Student: The target is the carboxypeptidase regulatory-like domain-containing protein from Methanobrevibacter.

Target sequence: MVKGSIIPSTPTVTRNISVSVTDGTTGIGSVDVVLEDADENQYTGKTGSAGGCTISNVPEGSYSVMASKTGYTVFTGNITVSEENTTLTITLTAE

Starting minibinder: MSAADRALKESMKAQVKNIEKRIKKLKKKIGGVSEDVKDDVKTATSLLKKLKKLIKKATTNETLVEAWRILRKLKKLVKKVEKAIKAQ

A model of the two together, with the target as the first chain:
Amino acid sequence: MVKGSIIPSTPTVTRNISVSVTDGTTGIGSVDVVLEDADENQYTGKTGSAGGCTISNVPEGSYSVMASKTGYTVFTGNITVSEENTTLTITLTAE
Amino acid sequence: MSAADRALKESMKAQVKNIEKRIKKLKKKIGGVSEDVKDDVKTATSLLKKLKKLIKKATTNETLVEAWRILRKLKKLVKKVEKAIKAQ
Repeated sequence: MVKGSIIPSTPTVTRNISVSVTDGTTGIGSVDVVLEDADENQYTGKTGSAGGCTISNVPEGSYSVMASKTGYTVFTGNITVSEENTTLTITLTAE
Repeated sequence: MSAADRALKESMKAQVKNIEKRIKKLKKKIGGVSEDVKDDVKTATSLLKKLKKLIKKATTNETLVEAWRILRKLKKLVKKVEKAIKAQ
């Protein structure tokens, strides 16, 4: 007899988000980038020296976006993650 | 500070108020939870105290960014504890 099974929930579709942060021209390293959904689940990345990072395994849906590094005005925005929307491009302005 | 930085500061104040209420509720529910969960609540309480001090003094971008980093850590920790208590 098979032990009772758990009915699995609908699989969550996830995407990998390519993030690019620049000052308008040059990539900015060590920028903390945070996507947060309405349930306060956070998906984060930190840019490398060229201004890029990948935030992995982000469920499809709507997120607030925040990006910050000391010396730069904080960035806020929104993204809806989907098959056709997996790139996040951010420009930071120096203080 | 920029207007965007000042808006973040005000948003963080509101989030701190919400988190403080949540921590108070969690402290009432930690009877019988694992030692790891109790330790997480103590850490969250300590982070909240540090965060409140930083936000009060946040007159520069540098201090604001430091406060924001602590708020992120605190939100993650409180959510972890809430999930742990709900699962028990």

All structures and binding outcomes here come from prediction rather than measurement.

How does making N61P and K76R together alter the binder's interaction with the target?

Tutor: The predicted interaction is diminished, so the starting design remains our template, the best design so far. In the binder's third helix, N61 hydrogen-bonds to the backbone of target G71 and Y72 and rests against E95, while K76 only grazes target Q42. The candidate has no reliable docked arrangement. Proline cannot donate those hydrogen bonds, making it the likelier cause, though the edits are not separated.

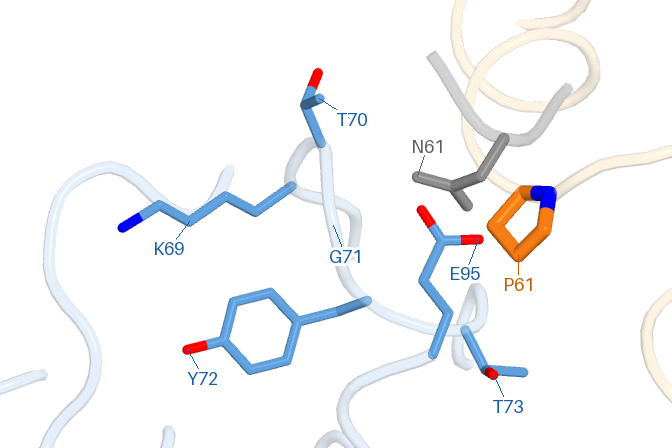
N61P beside target G71, Y72 and E95, with the old side chain gray, the new one orange and target residues blue. These views use one predicted model apiece and draw its polar contacts as dashes; the description keeps to bonds found in a majority of the models.

Student: Should I prioritize L8I with S11Q when choosing which binders to make?

Tutor: Yes, predicted binding rises, and this candidate becomes the template. Both edits are in the first helix. L8 lies against target M66 and V74, and I8 keeps both while also reaching T76. Neither S11 nor Q11 makes a lasting contact. Branched isoleucine may fit this largely nonpolar patch better, but the gain belongs to the pair.

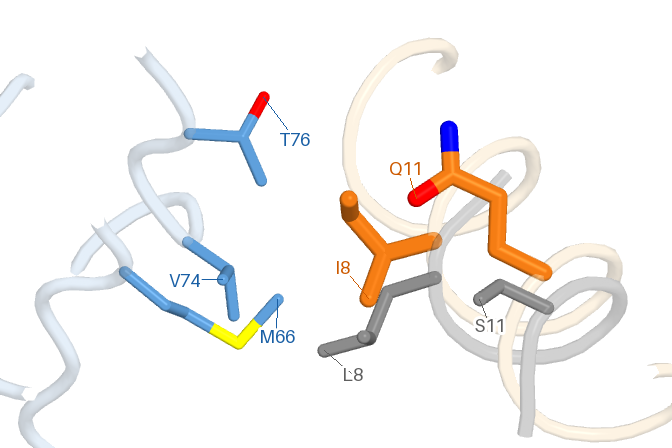
L8I and S11Q with target M66, V74 and T76.

Student: Tell me whether S2V with V65S leaves binding better or worse than the template's.

Tutor: Far worse, by prediction. Binder S2, in a loop, hydrogen-bonds to target E95, which valine only brushes. In the third helix, V65 sits against target S68 and K69, whereas the smaller serine hardly reaches its neighbours. Binder D5 and N61 also lose hydrogen bonds to the backbone of target V74 and G71, respectively. Either edit could be loosening the hold on this loop.

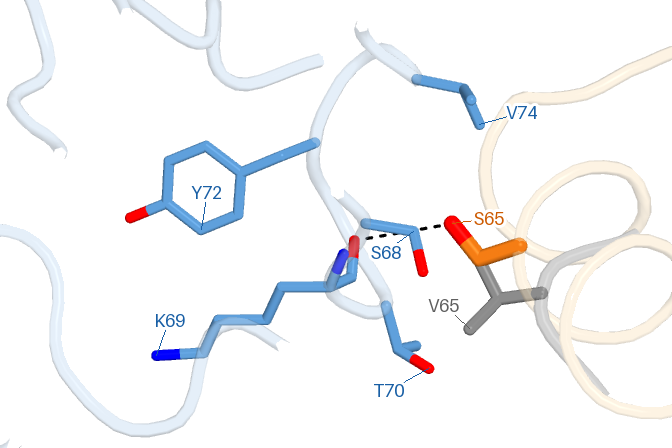
V65S with target S68, K69, Y72 and V74.

Student: What does K79P do to the interaction?

Tutor: It is predicted to weaken greatly. K79, late in the third helix, hydrogen-bonds to the backbone of target D39. With proline, no dependable bound structure emerges. Proline removes the donor and a positive charge beside an acidic loop, and probably distorts the helix too.

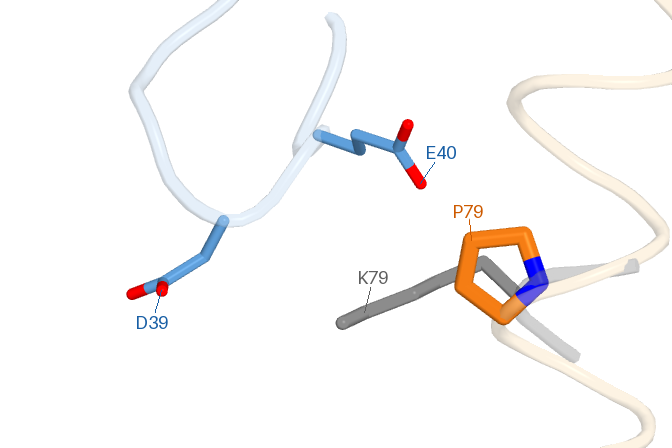
K79P laid onto the template's pose, near target D39 and E40.

Student: Should K79R be a priority?

Tutor: There is no particular reason, as expected binding is about unchanged, and the template keeps lysine. Arginine preserves the bond to the target's D39 backbone and adds contact with E40, while binder K83 gains a hydrogen bond to target N41. Both long, positive side chains seem able to do the job.

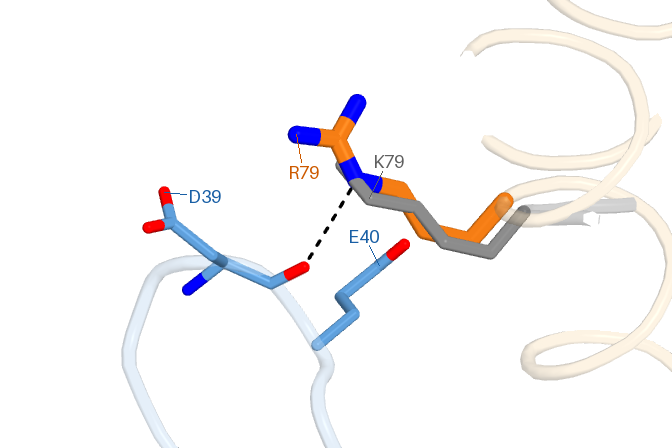
K79R with target D39 and E40.

Student: Does E62I leave binding better or worse?

Tutor: Worse, in the prediction. Glutamate and isoleucine at this third-helix position both lie against target T70, so the contacts don't explain the drop.

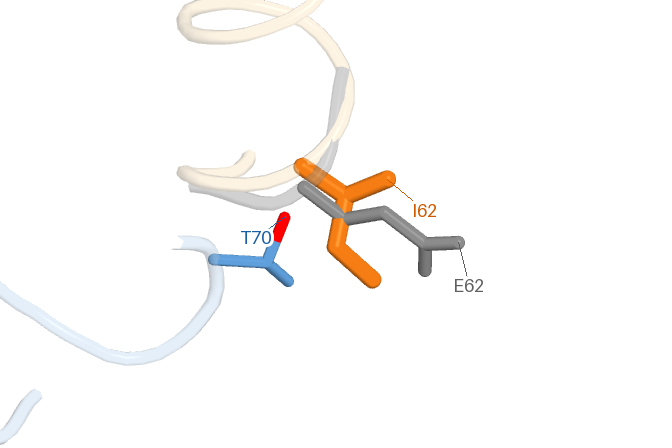
E62I beside target T70.

Student: How do R69K and R72L together alter the interaction?

Tutor: The modelled interaction is enhanced, and the template takes both third-helix edits. Binder K69 keeps the salt bridge that arginine makes with target D32. R72 lies against target V34 and Q42, and L72 stays on V34, with a backbone hydrogen bond to Q42. Leucine is plausibly a better partner for a nonpolar valine, but neither edit is tested alone.

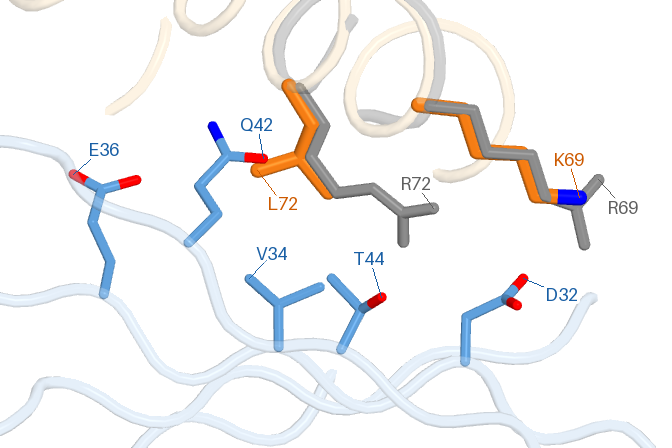
R72L and R69K with target D32, V34 and Q42.

Student: Should I put A4V with V65S high on my list?

Tutor: No, predicted binding falls sharply. In the first helix, A4 just skims target T73, and V4 just skims V74. Serine at binder position 65 again gives up valine's snug contact with target S68, and the same D5 and N61 backbone bonds disappear. Two candidates sharing V65S and these losses point toward the serine, although each carries another edit.

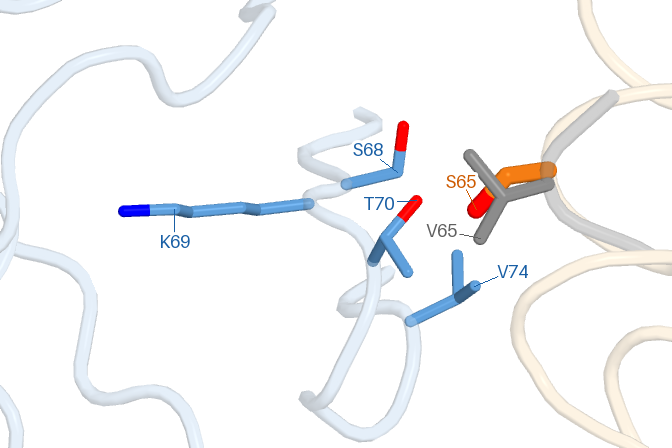
V65S with target S68, K69 and V74.

Student: Is binding better or worse with R22H?

Tutor: The prediction is far worse. R22 reaches from the first helix to form a salt bridge with target E40. Histidine, shorter and mostly uncharged, holds no lasting contact, and binder I8 also slips off target V74. That suggests this site needs both reach and positive charge.

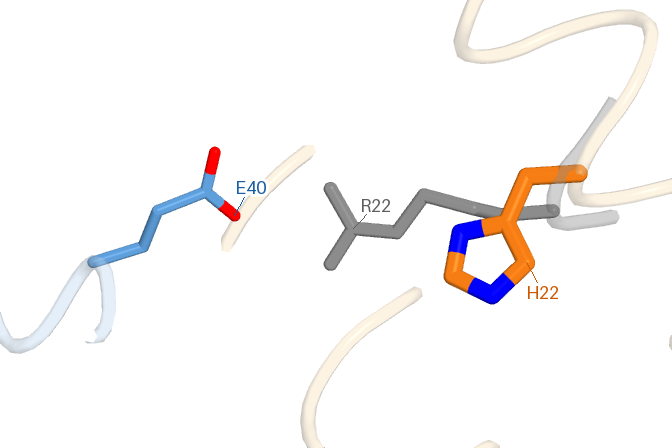
R22H with target E40.

Student: State how L72D alters the interaction.

Tutor: The computed interaction is greatly diminished. Binder L72 covers target V34, whereas the aspartate candidate finds no convincing placement on the target. A negative charge is probably unwelcome against a nonpolar valine and near the target's acidic E36.

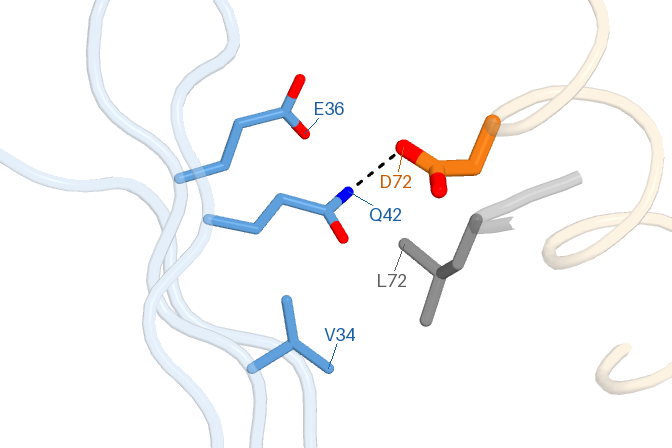
L72D with target V34, E36 and Q42.

Student: Should I prioritize V65I?

Tutor: Yes, predicted binding rises, and I65 joins the template. Valine rests on target S68, while isoleucine, one carbon larger, also meets target K69 and V74. Binder L72 gains contact with target Q42 as well. This edit stands alone, and fuller nonpolar packing is a reasonable explanation that also fits the poor showing of both serine candidates.

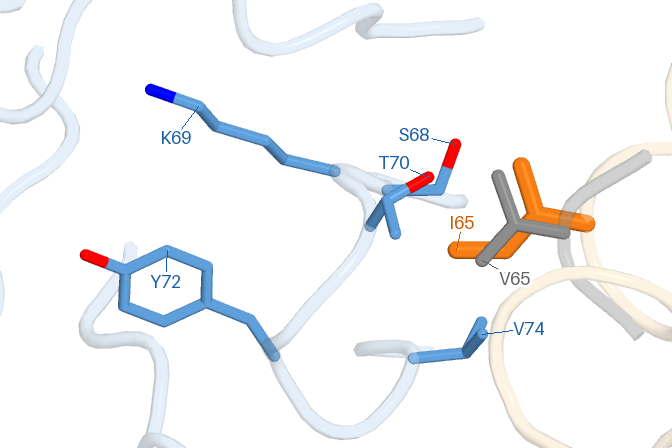
V65I with target S68, K69 and V74.

Student: Do A14G and T45A together leave binding better or worse?

Tutor: Neither, as predicted binding looks about equal, so the template stands. These positions, in the binder's first and second helices, make no persistent contact with the target before or after trimming.

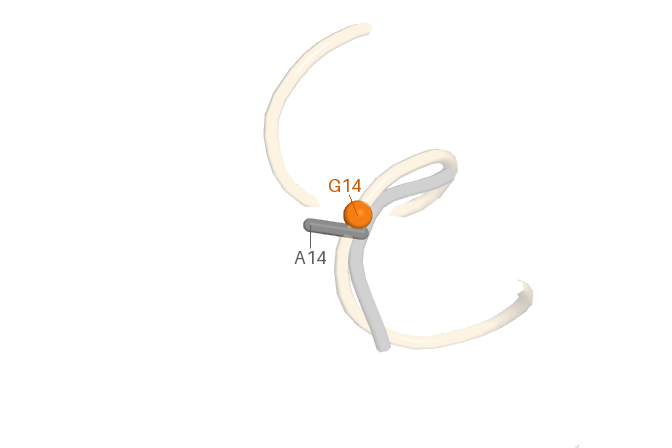
A14G, with no target residue close enough to draw.

Student: What effect do S46N and K79R have on the interaction?

Tutor: They leave the modelled interaction essentially unaltered, and neither is kept. Second-helix position 46 stays out of contact with either residue. Binder R79 retains lysine's bond to the backbone of target D39 and adds a salt bridge to its side chain, without evident benefit.

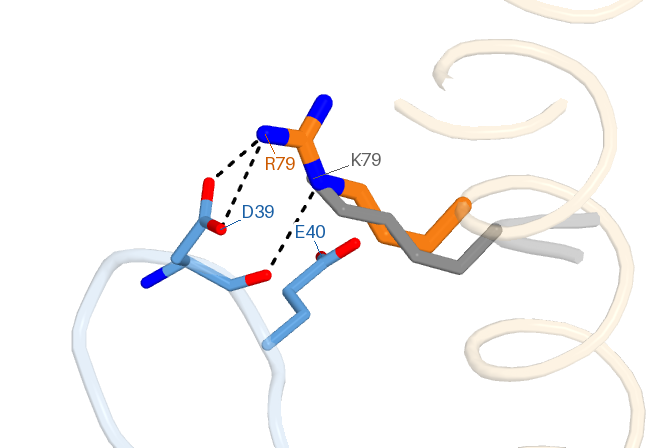
K79R, from the candidate with S46N, beside target D39 and E40.

Student: Is K79R alone worth prioritizing on the current template?

Tutor: Not especially, since expected binding is about the same, and lysine stays. The backbone bond and added salt bridge to target D39 both appear again. An exposed salt bridge may gain little because water already stabilizes the separate charges.

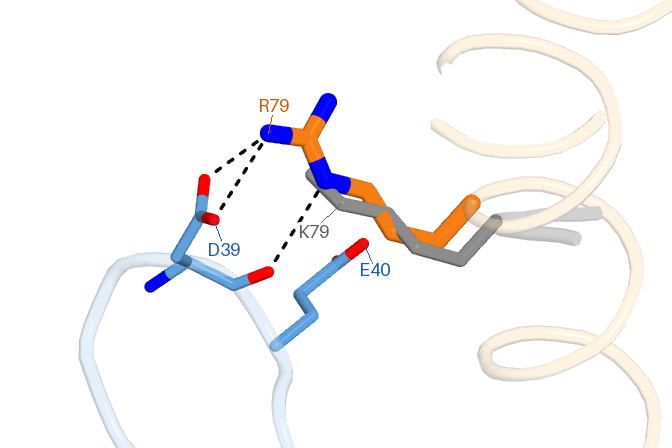
K79R on its own, with target D39 and E40.

Student: Tell me whether K42R makes the binder better or worse.

Tutor: Neither, with predicted binding about level and the template unchanged. This second-helix position keeps its charge, and neither side chain engages the target consistently.

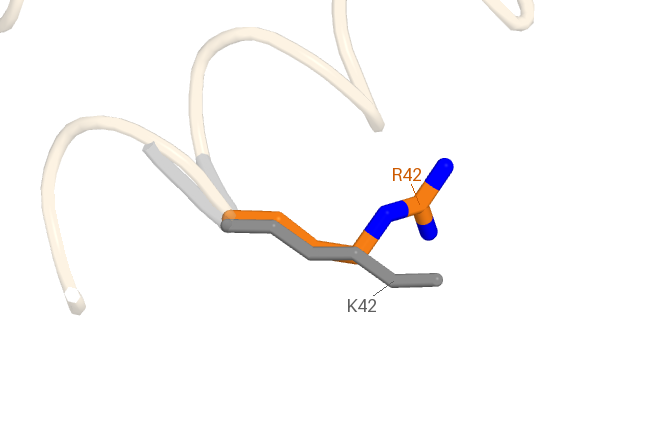
K42R, with no target residue within drawing range.

Student: How does K27I change the interaction?

Tutor: It leaves the computed interaction much as it is, so it is not adopted. Neither residue at this first-helix position holds on to the target. Binder W68 loses contact with target S68, at no apparent cost.

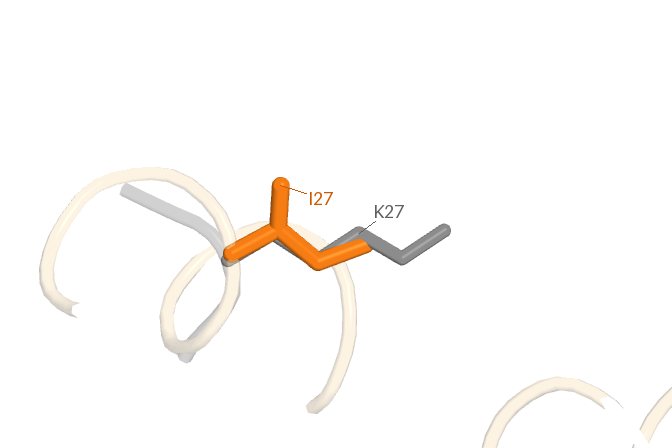
K27I, with no target residue near enough to show.

Student: Should I favor K75Q when picking binders?

Tutor: No, predicted binding drops steeply. Third-helix K75 forms a salt bridge with target E36 and lies against E40. With glutamine, the binder has no trustworthy position on the target. Glutamine is still polar but is neutral, so the positive charge between these glutamates is probably what matters.

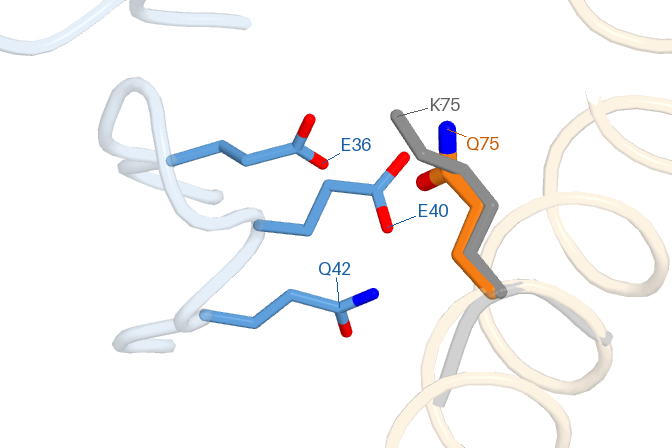
K75Q laid onto the template's pose, with target E36, E40 and Q42.

Student: Do D5Y and K76H leave binding better or worse?

Tutor: Far worse, as modelled. First-helix D5 rests on target T73 and hydrogen-bonds to the V74 backbone, though it sits near the like-charged E95. Tyrosine avoids that repulsion and hydrogen-bonds to T73 and E95, but loses the backbone bond. Binder position 76 only grazes target Q42 either way. Elsewhere, binder N61 loses its bond to target G71, and I65 and L72 lose some packing. The bulky ring may unsettle the fit, though K76H could contribute.

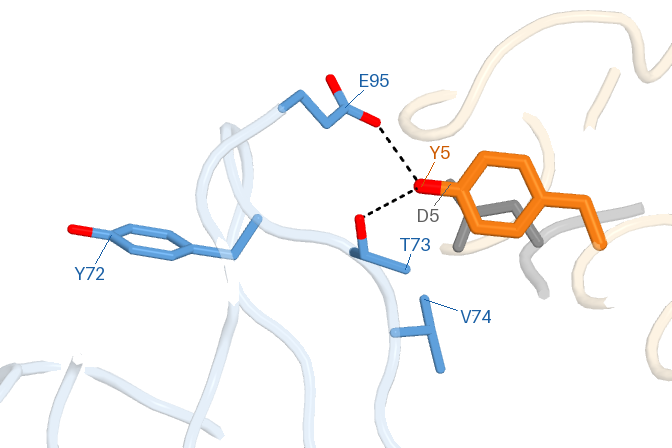
D5Y with target T73, V74 and E95.

Student: State how K79Y alters the interaction.

Tutor: The predicted interaction is much diminished, and the template keeps K79. Lysine's hydrogen bond to the target's D39 backbone gives way to faint contact between tyrosine and target D39 and N41. With arginine tolerated and both proline and tyrosine costly, the position seems to need a flexible, positively charged donor.

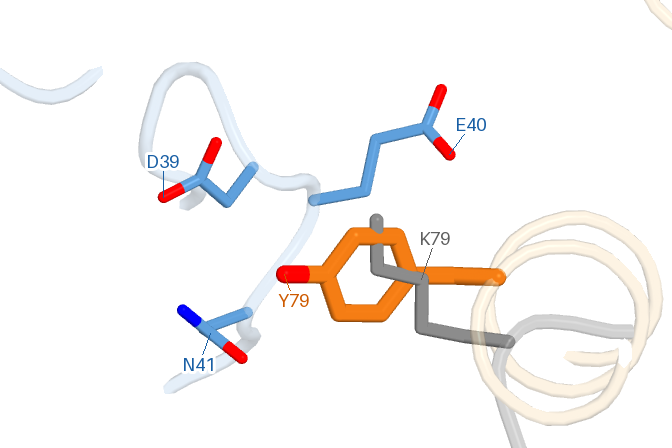
K79Y with target D39, E40 and N41.

Student: Which design is best overall?

Tutor: The current template, which carries L8I, S11Q, V65I, R69K and R72L. It is predicted to bind far better than the starting design, and its modelled interface is confident.

Final sequence: MSAADRAIKEQMKAQVKNIEKRIKKLKKKIGGVSEDVKDDVKTATSLLKKLKKLIKKATTNETLIEAWKILLKLKKLVKKVEKAIKAQ

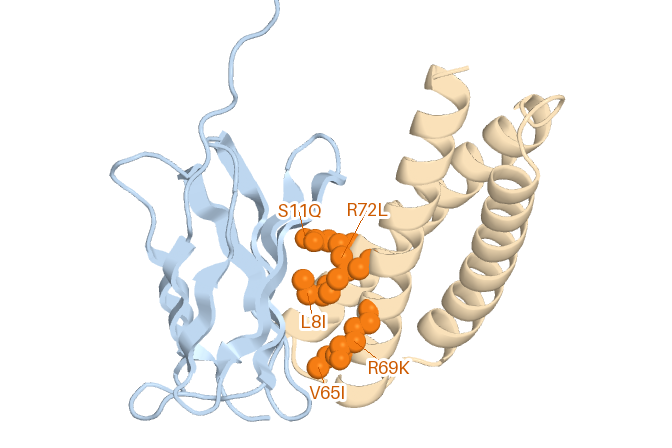
The final complex, with the target pale blue, the binder pale orange and side chains that differ from the start as orange spheres.

Student: What does this target want from a binder?

Tutor: The predictions favor a nonpolar centre with positive charges alongside it, supplied by the first and third helices. In the centre, binder I8, I65, W68 and L72 cover the surface around target V34, M66, S68 and V74. Isoleucine at 65 has the most direct support. I8 and L72 arrive with companion edits, and W68 is never varied.

Along the acidic side, the predictions favor long, positive side chains: binder R22 for target E40, K75 for E36, and lysine or arginine at 79 for D39. Binder K69 pairs with target D32, as arginine also can. At the other end, they favor keeping the compact, polar D5 and N61, which bond to the backbone of the target's G71 to V74 loop, though that evidence comes from paired edits. They also prefer glutamate to isoleucine at binder position 62.

They argue against proline in the contacting helix, aspartate at 72, the neutral replacements tried at 22, 75 and 79, and probably serine at 65 or tyrosine at 5. The edits away from the interface, at binder positions 14, 27, 42, 45 and 46, make little difference to predicted binding.